# Side-chain swaps in a nanobody against holo-[acyl-carrier-protein] synthase

The target was holo-[acyl-carrier-protein] synthase from Betaproteobacteria.

Target sequence: MIYGVGTDIIQIARVQGVMERTNGRFAEKVLGPDELAKYHARKARSEKRGLAFLSTRFAAKEAFSKAIGLGMRWPMTWRAMELMNLPSGEPTPICHGELAAWLAERGLSVRVSVSDEHDFAVAFAIAERAGGAASQPTAL

Starting nanobody, numbered sequentially along the chain: EVQLVESGGGLVQAGGSLRLSCAASGSIGSIDLMGWYRQAPGKQRVVVASISDGGITEYSNSVKGRFTISRDNAKNTVYLQMNSLKPEDTAVYYCWLIDSGDRLYWGQGTQVTVSS

Every structure and binding effect described here was predicted by computation rather than measured.

## p.Asp32Glu/p.Leu33Phe/p.Glu58Asp

Were p.Asp32Glu/p.Leu33Phe/p.Glu58Asp adopted, the target was predicted to be held far more weakly. In the starting binder, Asp32 and Glu58 formed salt bridges with target Arg45 and Lys43, respectively, while Leu33 rested against target His40 and Ala41. The variant could not be placed reliably. Its charges were unchanged, so altered reach or aromatic bulk may have been responsible, and the starting design remained the current lead.

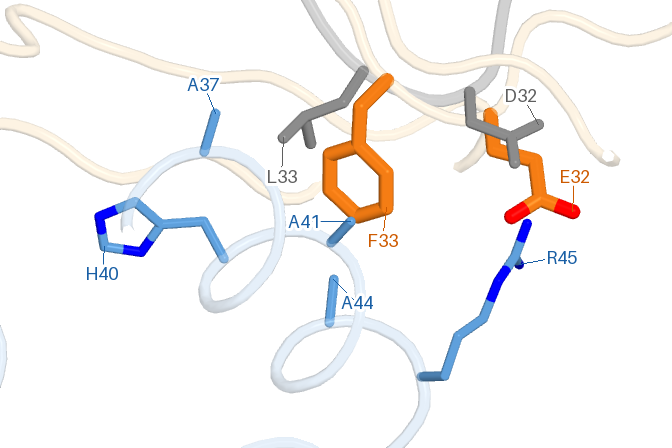
The swaps p.Leu33Phe/p.Asp32Glu, with old side chains gray, new ones orange, and target residues including His40, Ala41 and Arg45 blue. Each close-up shows one of several predicted models, with close polar atoms joined by dashes; the text counts only contacts that most of the models share.

## p.Ser50Asp/p.Ile98Met/p.Leu104Pro

With p.Ser50Asp/p.Ile98Met/p.Leu104Pro installed, the nanobody was modelled as a far inferior binder. Binder Ser50 had grazed target His40, Ile98 had covered target Ala37 and Lys38, and Leu104 had leaned on target Asp34. No dependable complex emerged. Proline restricts the backbone and might have distorted the CDR3 loop, although its effect was not isolated.

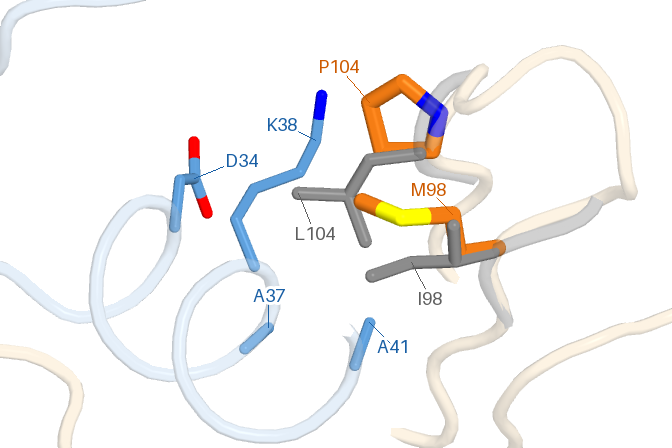
The swaps p.Ile98Met/p.Leu104Pro, overlaid on the earlier pose beside target Asp34, Ala37 and Lys38.

## p.Ile56Lys/p.Glu58Asp/p.Leu104Trp

Introduced into the current lead, p.Ile56Lys/p.Glu58Asp/p.Leu104Trp produced a large loss in predicted binding. It replaced the binder side chains that met target Ala44, Lys43 and Asp34, respectively, and left the binding geometry uncertain. A positive charge near a basic helix, a shortened acid and a bulky ring were all plausible liabilities.

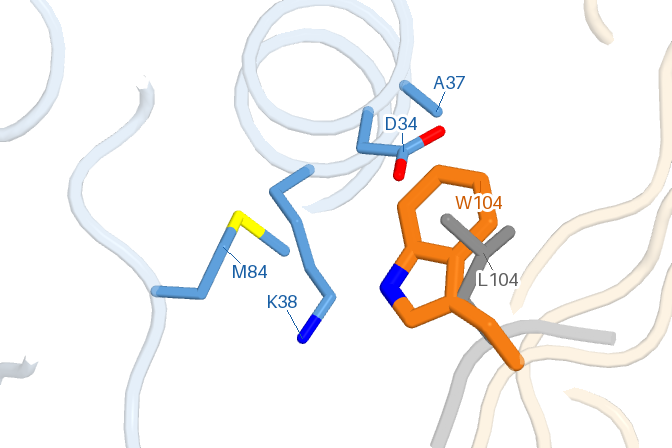
The swap p.Leu104Trp, overlaid on the earlier pose near target Asp34, Ala37, Lys38 and Met84.

## p.Ser50Pro

Variant p.Ser50Pro was computed to be strongly affinity-lowering. The binder's serine had made only marginal contact with target His40, yet this single swap left no trustworthy pose. That small contact did not explain so large a loss.

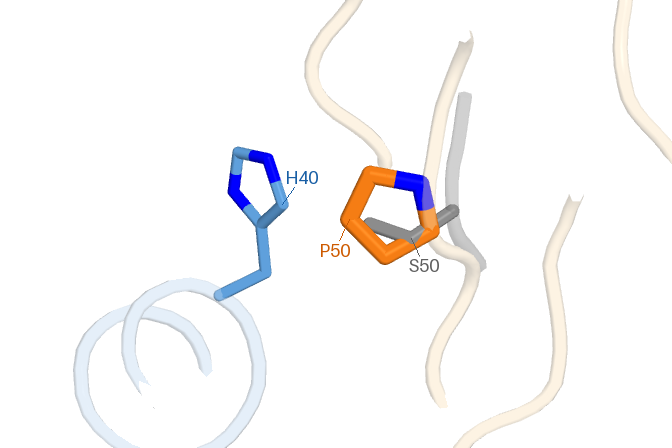
The swap p.Ser50Pro, overlaid on the earlier pose next to target His40.

## p.Asp32Ser/p.Ser50Pro/p.Trp96Val

By prediction, p.Asp32Ser/p.Ser50Pro/p.Trp96Val left the nanobody binding far more tightly, and this variant became the current lead. Binder Pro50 pressed its ring against target His40, which serine had only brushed. Ser32 gave up the salt bridge to target Arg45, and Val96 scarcely reached target Ala37, where tryptophan had rested.

The binder's framework contacts shifted too. Tyr37 moved from target Pro33 to Leu36, Gln44 met target Arg79, and both Tyr37 and binder Arg45 lost polar links to target Asp34. Since proline alone had been harmful, one or both smaller side chains may have let the binder settle in a way that accommodated it. A swap's effect can depend on its companions.

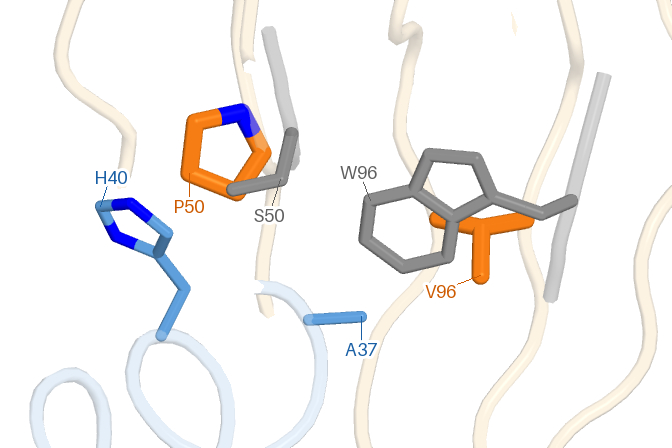
The swaps p.Ser50Pro/p.Trp96Val with target His40 and Ala37.

## p.Ile98Val

The modelled interaction made by the p.Ile98Val variant gained strength over the current lead, and the swap was carried forward. Valine, one carbon smaller, kept isoleucine's contacts with target Ala37 and Ala41 but released Lys38. Binder Tyr37 regained target Pro33, binder Arg45 made a backbone hydrogen bond with target Arg79, and binder Val47 traded target His40 for Glu28. Binder Trp106 lost touch with target Ala37. The trimmed side chain may have allowed better seating across the framework.

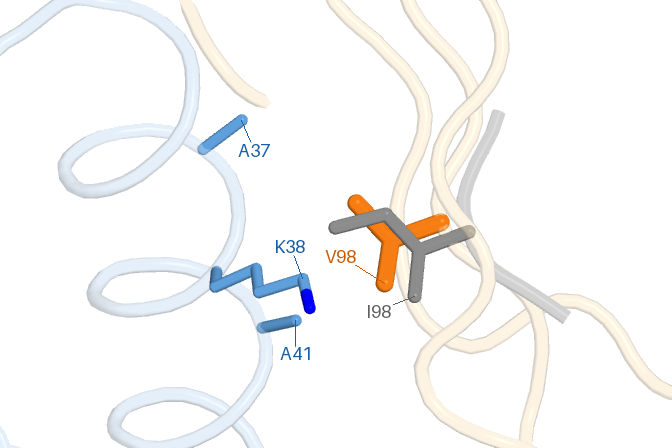
The swap p.Ile98Val with target Ala37, Lys38 and Ala41.

## p.Leu33Ile/p.Val96Ala/p.Asp102Tyr

Were p.Leu33Ile/p.Val96Ala/p.Asp102Tyr adopted, a much weaker hold on the target was expected. Binder Asp102 had paired with target Lys38 and Arg42, salt bridges that neutral tyrosine cannot make. The other swaps altered side chains facing target His40, Ala41 and Ala37. Without a reliable complex, charge loss was only a likely contributor.

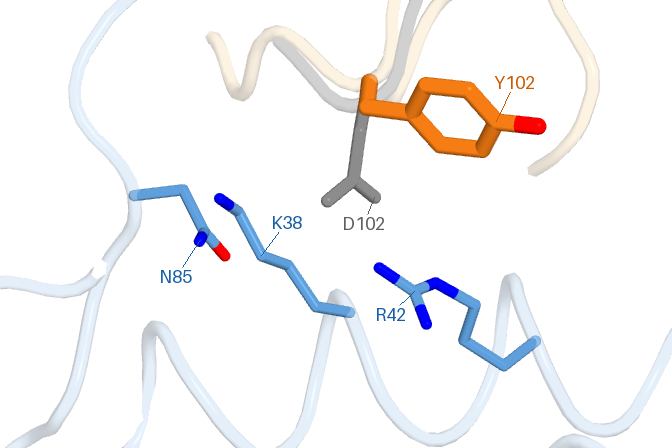
The swap p.Asp102Tyr, overlaid on the earlier pose near target Lys38, Arg42 and Asn85.

## p.Leu33Met/p.Ile56Pro/p.Val98Leu

With p.Leu33Met/p.Ile56Pro/p.Val98Leu installed, the binder was predicted to be markedly inferior. Met33 touched target Ala37 and Ala41 but abandoned His40, and Pro56 lost a faint contact with target Ala44. Leu98 only skimmed target Ala41, whereas valine had fitted against both Ala37 and Ala41. Shape appeared to matter here, since all the new side chains were still nonpolar.

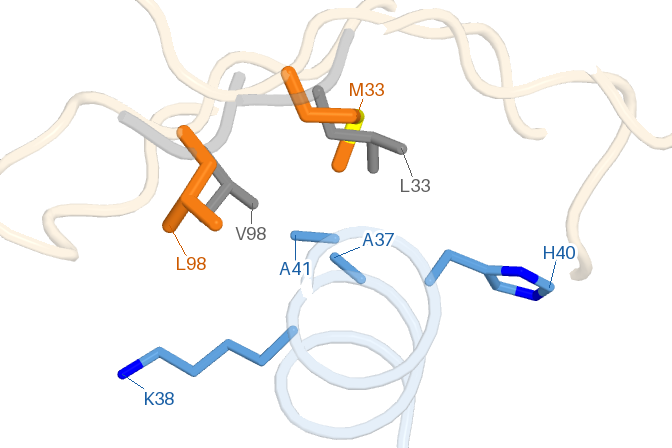
The swaps p.Leu33Met/p.Val98Leu with target Ala37, His40 and Ala41.

## p.Leu33Val/p.Val98Phe/p.Asp102Gly

Introduced into the current lead, p.Leu33Val/p.Val98Phe/p.Asp102Gly produced a steep loss in computed binding. The nanobody took a different pose, with Val33 against target Val5, Phe124 and Ile126, and both Phe98 and Gly102 at target Ser113. Removing the acid that held target Lys38 and Arg42, while adding a ring opposite Ala37 and Ala41, may have made the original site unfavorable.

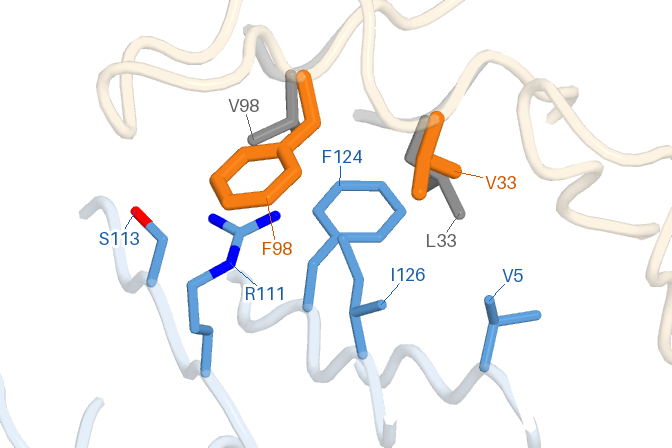
The swaps p.Val98Phe/p.Leu33Val near target Val5, Ser113, Phe124 and Ile126, with the earlier binder overlaid on the variant's pose.

## p.Ser52Met/p.Ile56Glu/p.Glu58Thr

Variant p.Ser52Met/p.Ile56Glu/p.Glu58Thr was predicted to be sharply affinity-lowering. Binder Met52 lay against target His40 and Ala44, exceeding serine's light touch, but neither Glu56 nor Thr58 made lasting contact. The extra packing apparently could not offset the losses, which included the salt bridge from binder Glu58 to target Lys43.

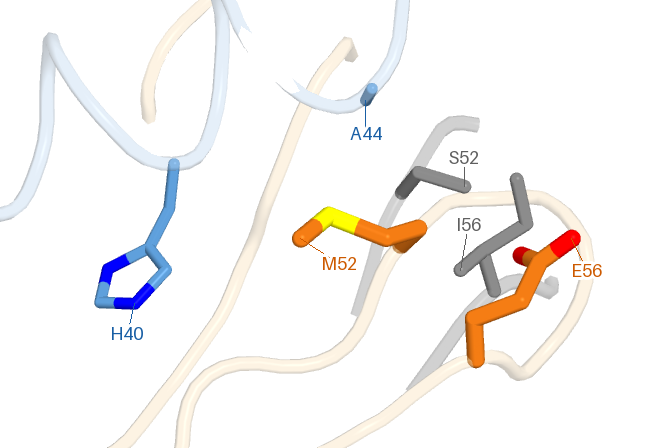
The swaps p.Ser52Met/p.Ile56Glu with target His40 and Ala44.

## p.Glu58Gln/p.Val96Leu/p.Ser100Phe

In the model, p.Glu58Gln/p.Val96Leu/p.Ser100Phe left the nanobody binding far less tightly. Leu96 and Phe100 made fuller contact with target Ala37 and Arg45, respectively. However, Gln58 offered target Lys43 only a hydrogen bond in place of a salt bridge. Binder Asp102 also lost its bridge to target Lys38, and binder Tyr37 left target Pro33. Again, added packing seemed a poor trade for charge pairing.

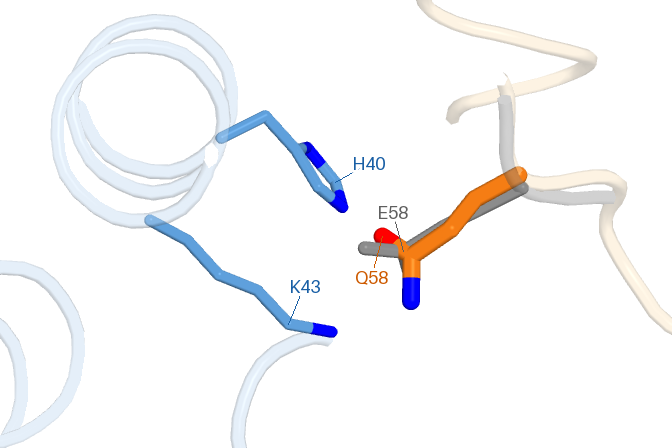
The swap p.Glu58Gln with target His40 and Lys43.

## p.Leu33Val/p.Asp53Glu/p.Ile56Val

The predicted interaction made by the p.Leu33Val/p.Asp53Glu/p.Ile56Val variant gained strength, making this design the current lead. Binder Val33 kept leucine's contacts with target His40 and Ala41. Neither acid at position 53 engaged the target steadily, and Val56 lost a glancing contact with target Ala44. These contacts did not account for the gain.

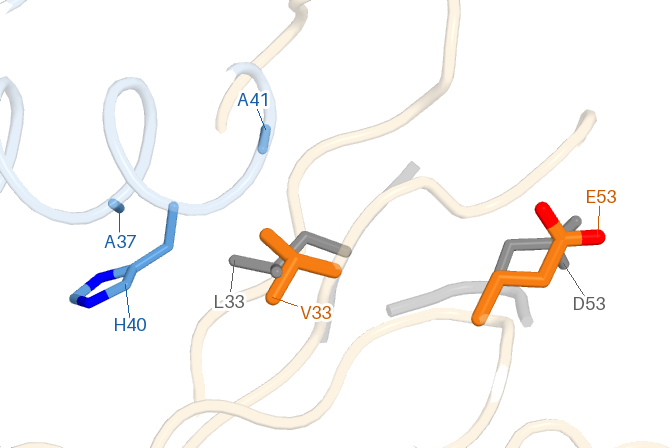
The swaps p.Leu33Val/p.Asp53Glu with target Ala37, His40 and Ala41.

## p.Ser32Asn/p.Ser100Glu/p.Asp102Gln

Were p.Ser32Asn/p.Ser100Glu/p.Asp102Gln adopted, the target was expected to be held about equally tightly, so the current lead stayed. The hydrogen bonds from binder positions 32 and 100 to target Ala41 and Arg45 disappeared. Gln102 lost both salt bridges but kept the backbone hydrogen bond with target Lys38 and hydrogen-bonded to Arg42. Those links, plus a new salt bridge from binder Glu53 to target Arg45, may have compensated.

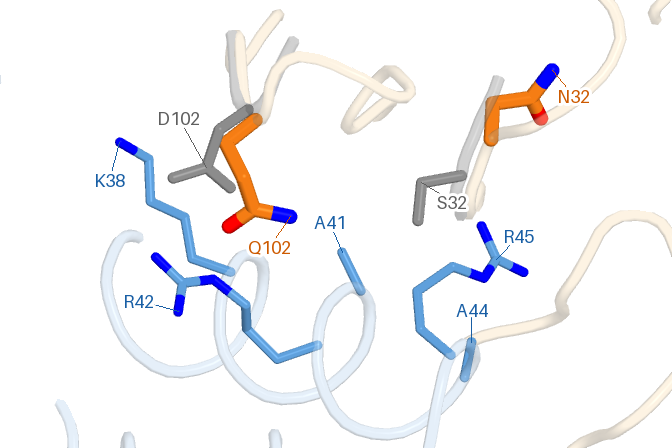
The swaps p.Asp102Gln/p.Ser32Asn with target Lys38, Ala41, Arg42 and Arg45.

## p.Pro50Leu/p.Ser52Ile/p.Asp102Glu

With p.Pro50Leu/p.Ser52Ile/p.Asp102Glu installed, the nanobody was computed to be a much poorer binder. Leu50 kept proline's contact with target His40, and Ile52 joined it there. Glu102 still paired with target Arg42 but lost all of aspartate's links to Lys38, while several framework contacts rearranged. The longer acid may have fitted badly, or the larger side chains may have crowded target His40.

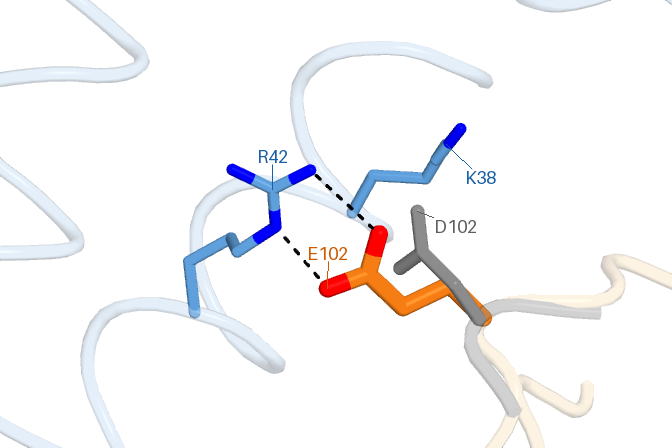
The swap p.Asp102Glu with target Lys38 and Arg42.

## p.Val96Ala/p.Asp99His/p.Asp102Tyr

Introduced into the current lead, p.Val96Ala/p.Asp99His/p.Asp102Tyr produced a large drop in predicted binding. Binder Val96 had hardly reached target Ala37, and Asp99 had no stable target partner. That made the loss of Asp102's grip on target Lys38 and Arg42 the natural suspect, though no credible pose was available to confirm it.

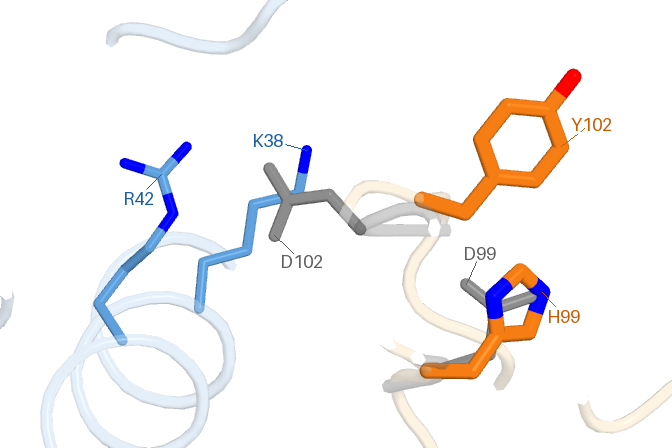
The swaps p.Asp102Tyr/p.Asp99His, overlaid on the earlier pose beside target Lys38 and Arg42.

## p.Ser52Pro/p.Asp99Gly/p.Asp102Gly

Variant p.Ser52Pro/p.Asp99Gly/p.Asp102Gly was modelled as severely affinity-lowering. It replaced a serine that had brushed target Ala44 and removed the carboxylate serving target Lys38 and Arg42. Its placement was unresolved, and the glycines might also have made CDR3 too flexible.

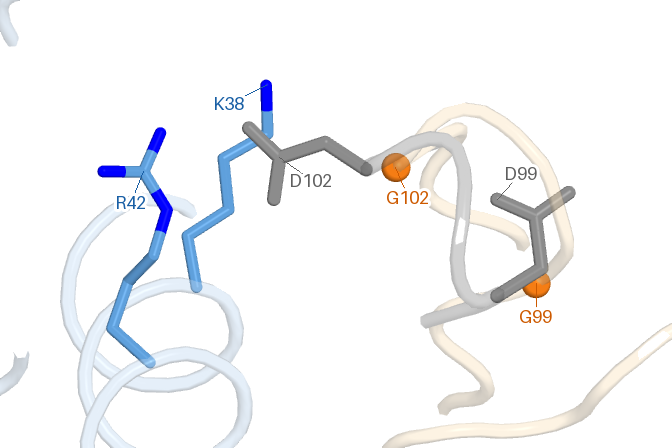
The swaps p.Asp102Gly/p.Asp99Gly, overlaid on the earlier pose beside target Lys38 and Arg42.

## The resulting design and the target's preferences

The best design carried p.Asp32Ser/p.Leu33Val/p.Ser50Pro/p.Asp53Glu/p.Ile56Val/p.Trp96Val/p.Ile98Val. It was predicted to bind far better than the starting nanobody, with a confidently modelled interface.

Final sequence: EVQLVESGGGLVQAGGSLRLSCAASGSIGSISVMGWYRQAPGKQRVVVAPISEGGVTEYSNSVKGRFTISRDNAKNTVYLQMNSLKPEDTAVYYCVLVDSGDRLYWGQGTQVTVSS

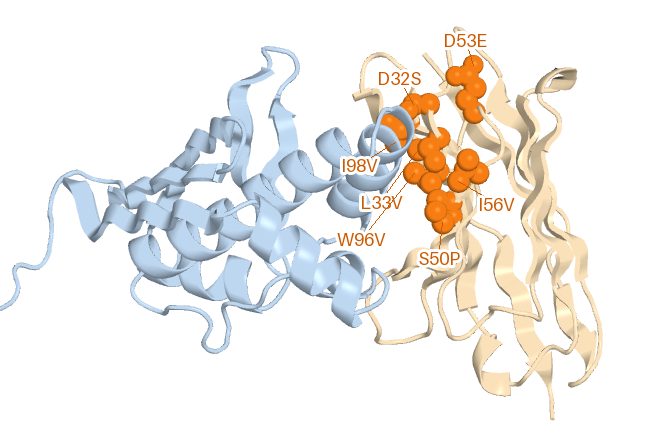
The whole final complex, with the target pale blue, the binder pale orange, and side chains that differ from the start as orange spheres.

The predictions favored compact nonpolar side chains against the target's helical patch of Ala37, His40 and Ala41: binder Val33, Val98 and Pro50, the last only in the company of Ser32 and Val96. The binder's framework extended the interface, with Tyr37, Val47 and Trp106 around target Pro33 and Leu36, and Gln44 and Arg45 at target Arg79. In CDR3, Leu104 covered target Asp34.

Around that patch, the predictions favored acids of suitable length: binder Glu58 for target Lys43, and Asp102 for target Lys38 and Arg42, although Gln102 was tolerated in one combination. They disfavored variants that replaced Glu58 or Leu104, put tyrosine, glycine or glutamate at 102, or placed methionine or phenylalanine at 33 or 98. Those swaps always came with others, so each warning applies most firmly to the combinations tried.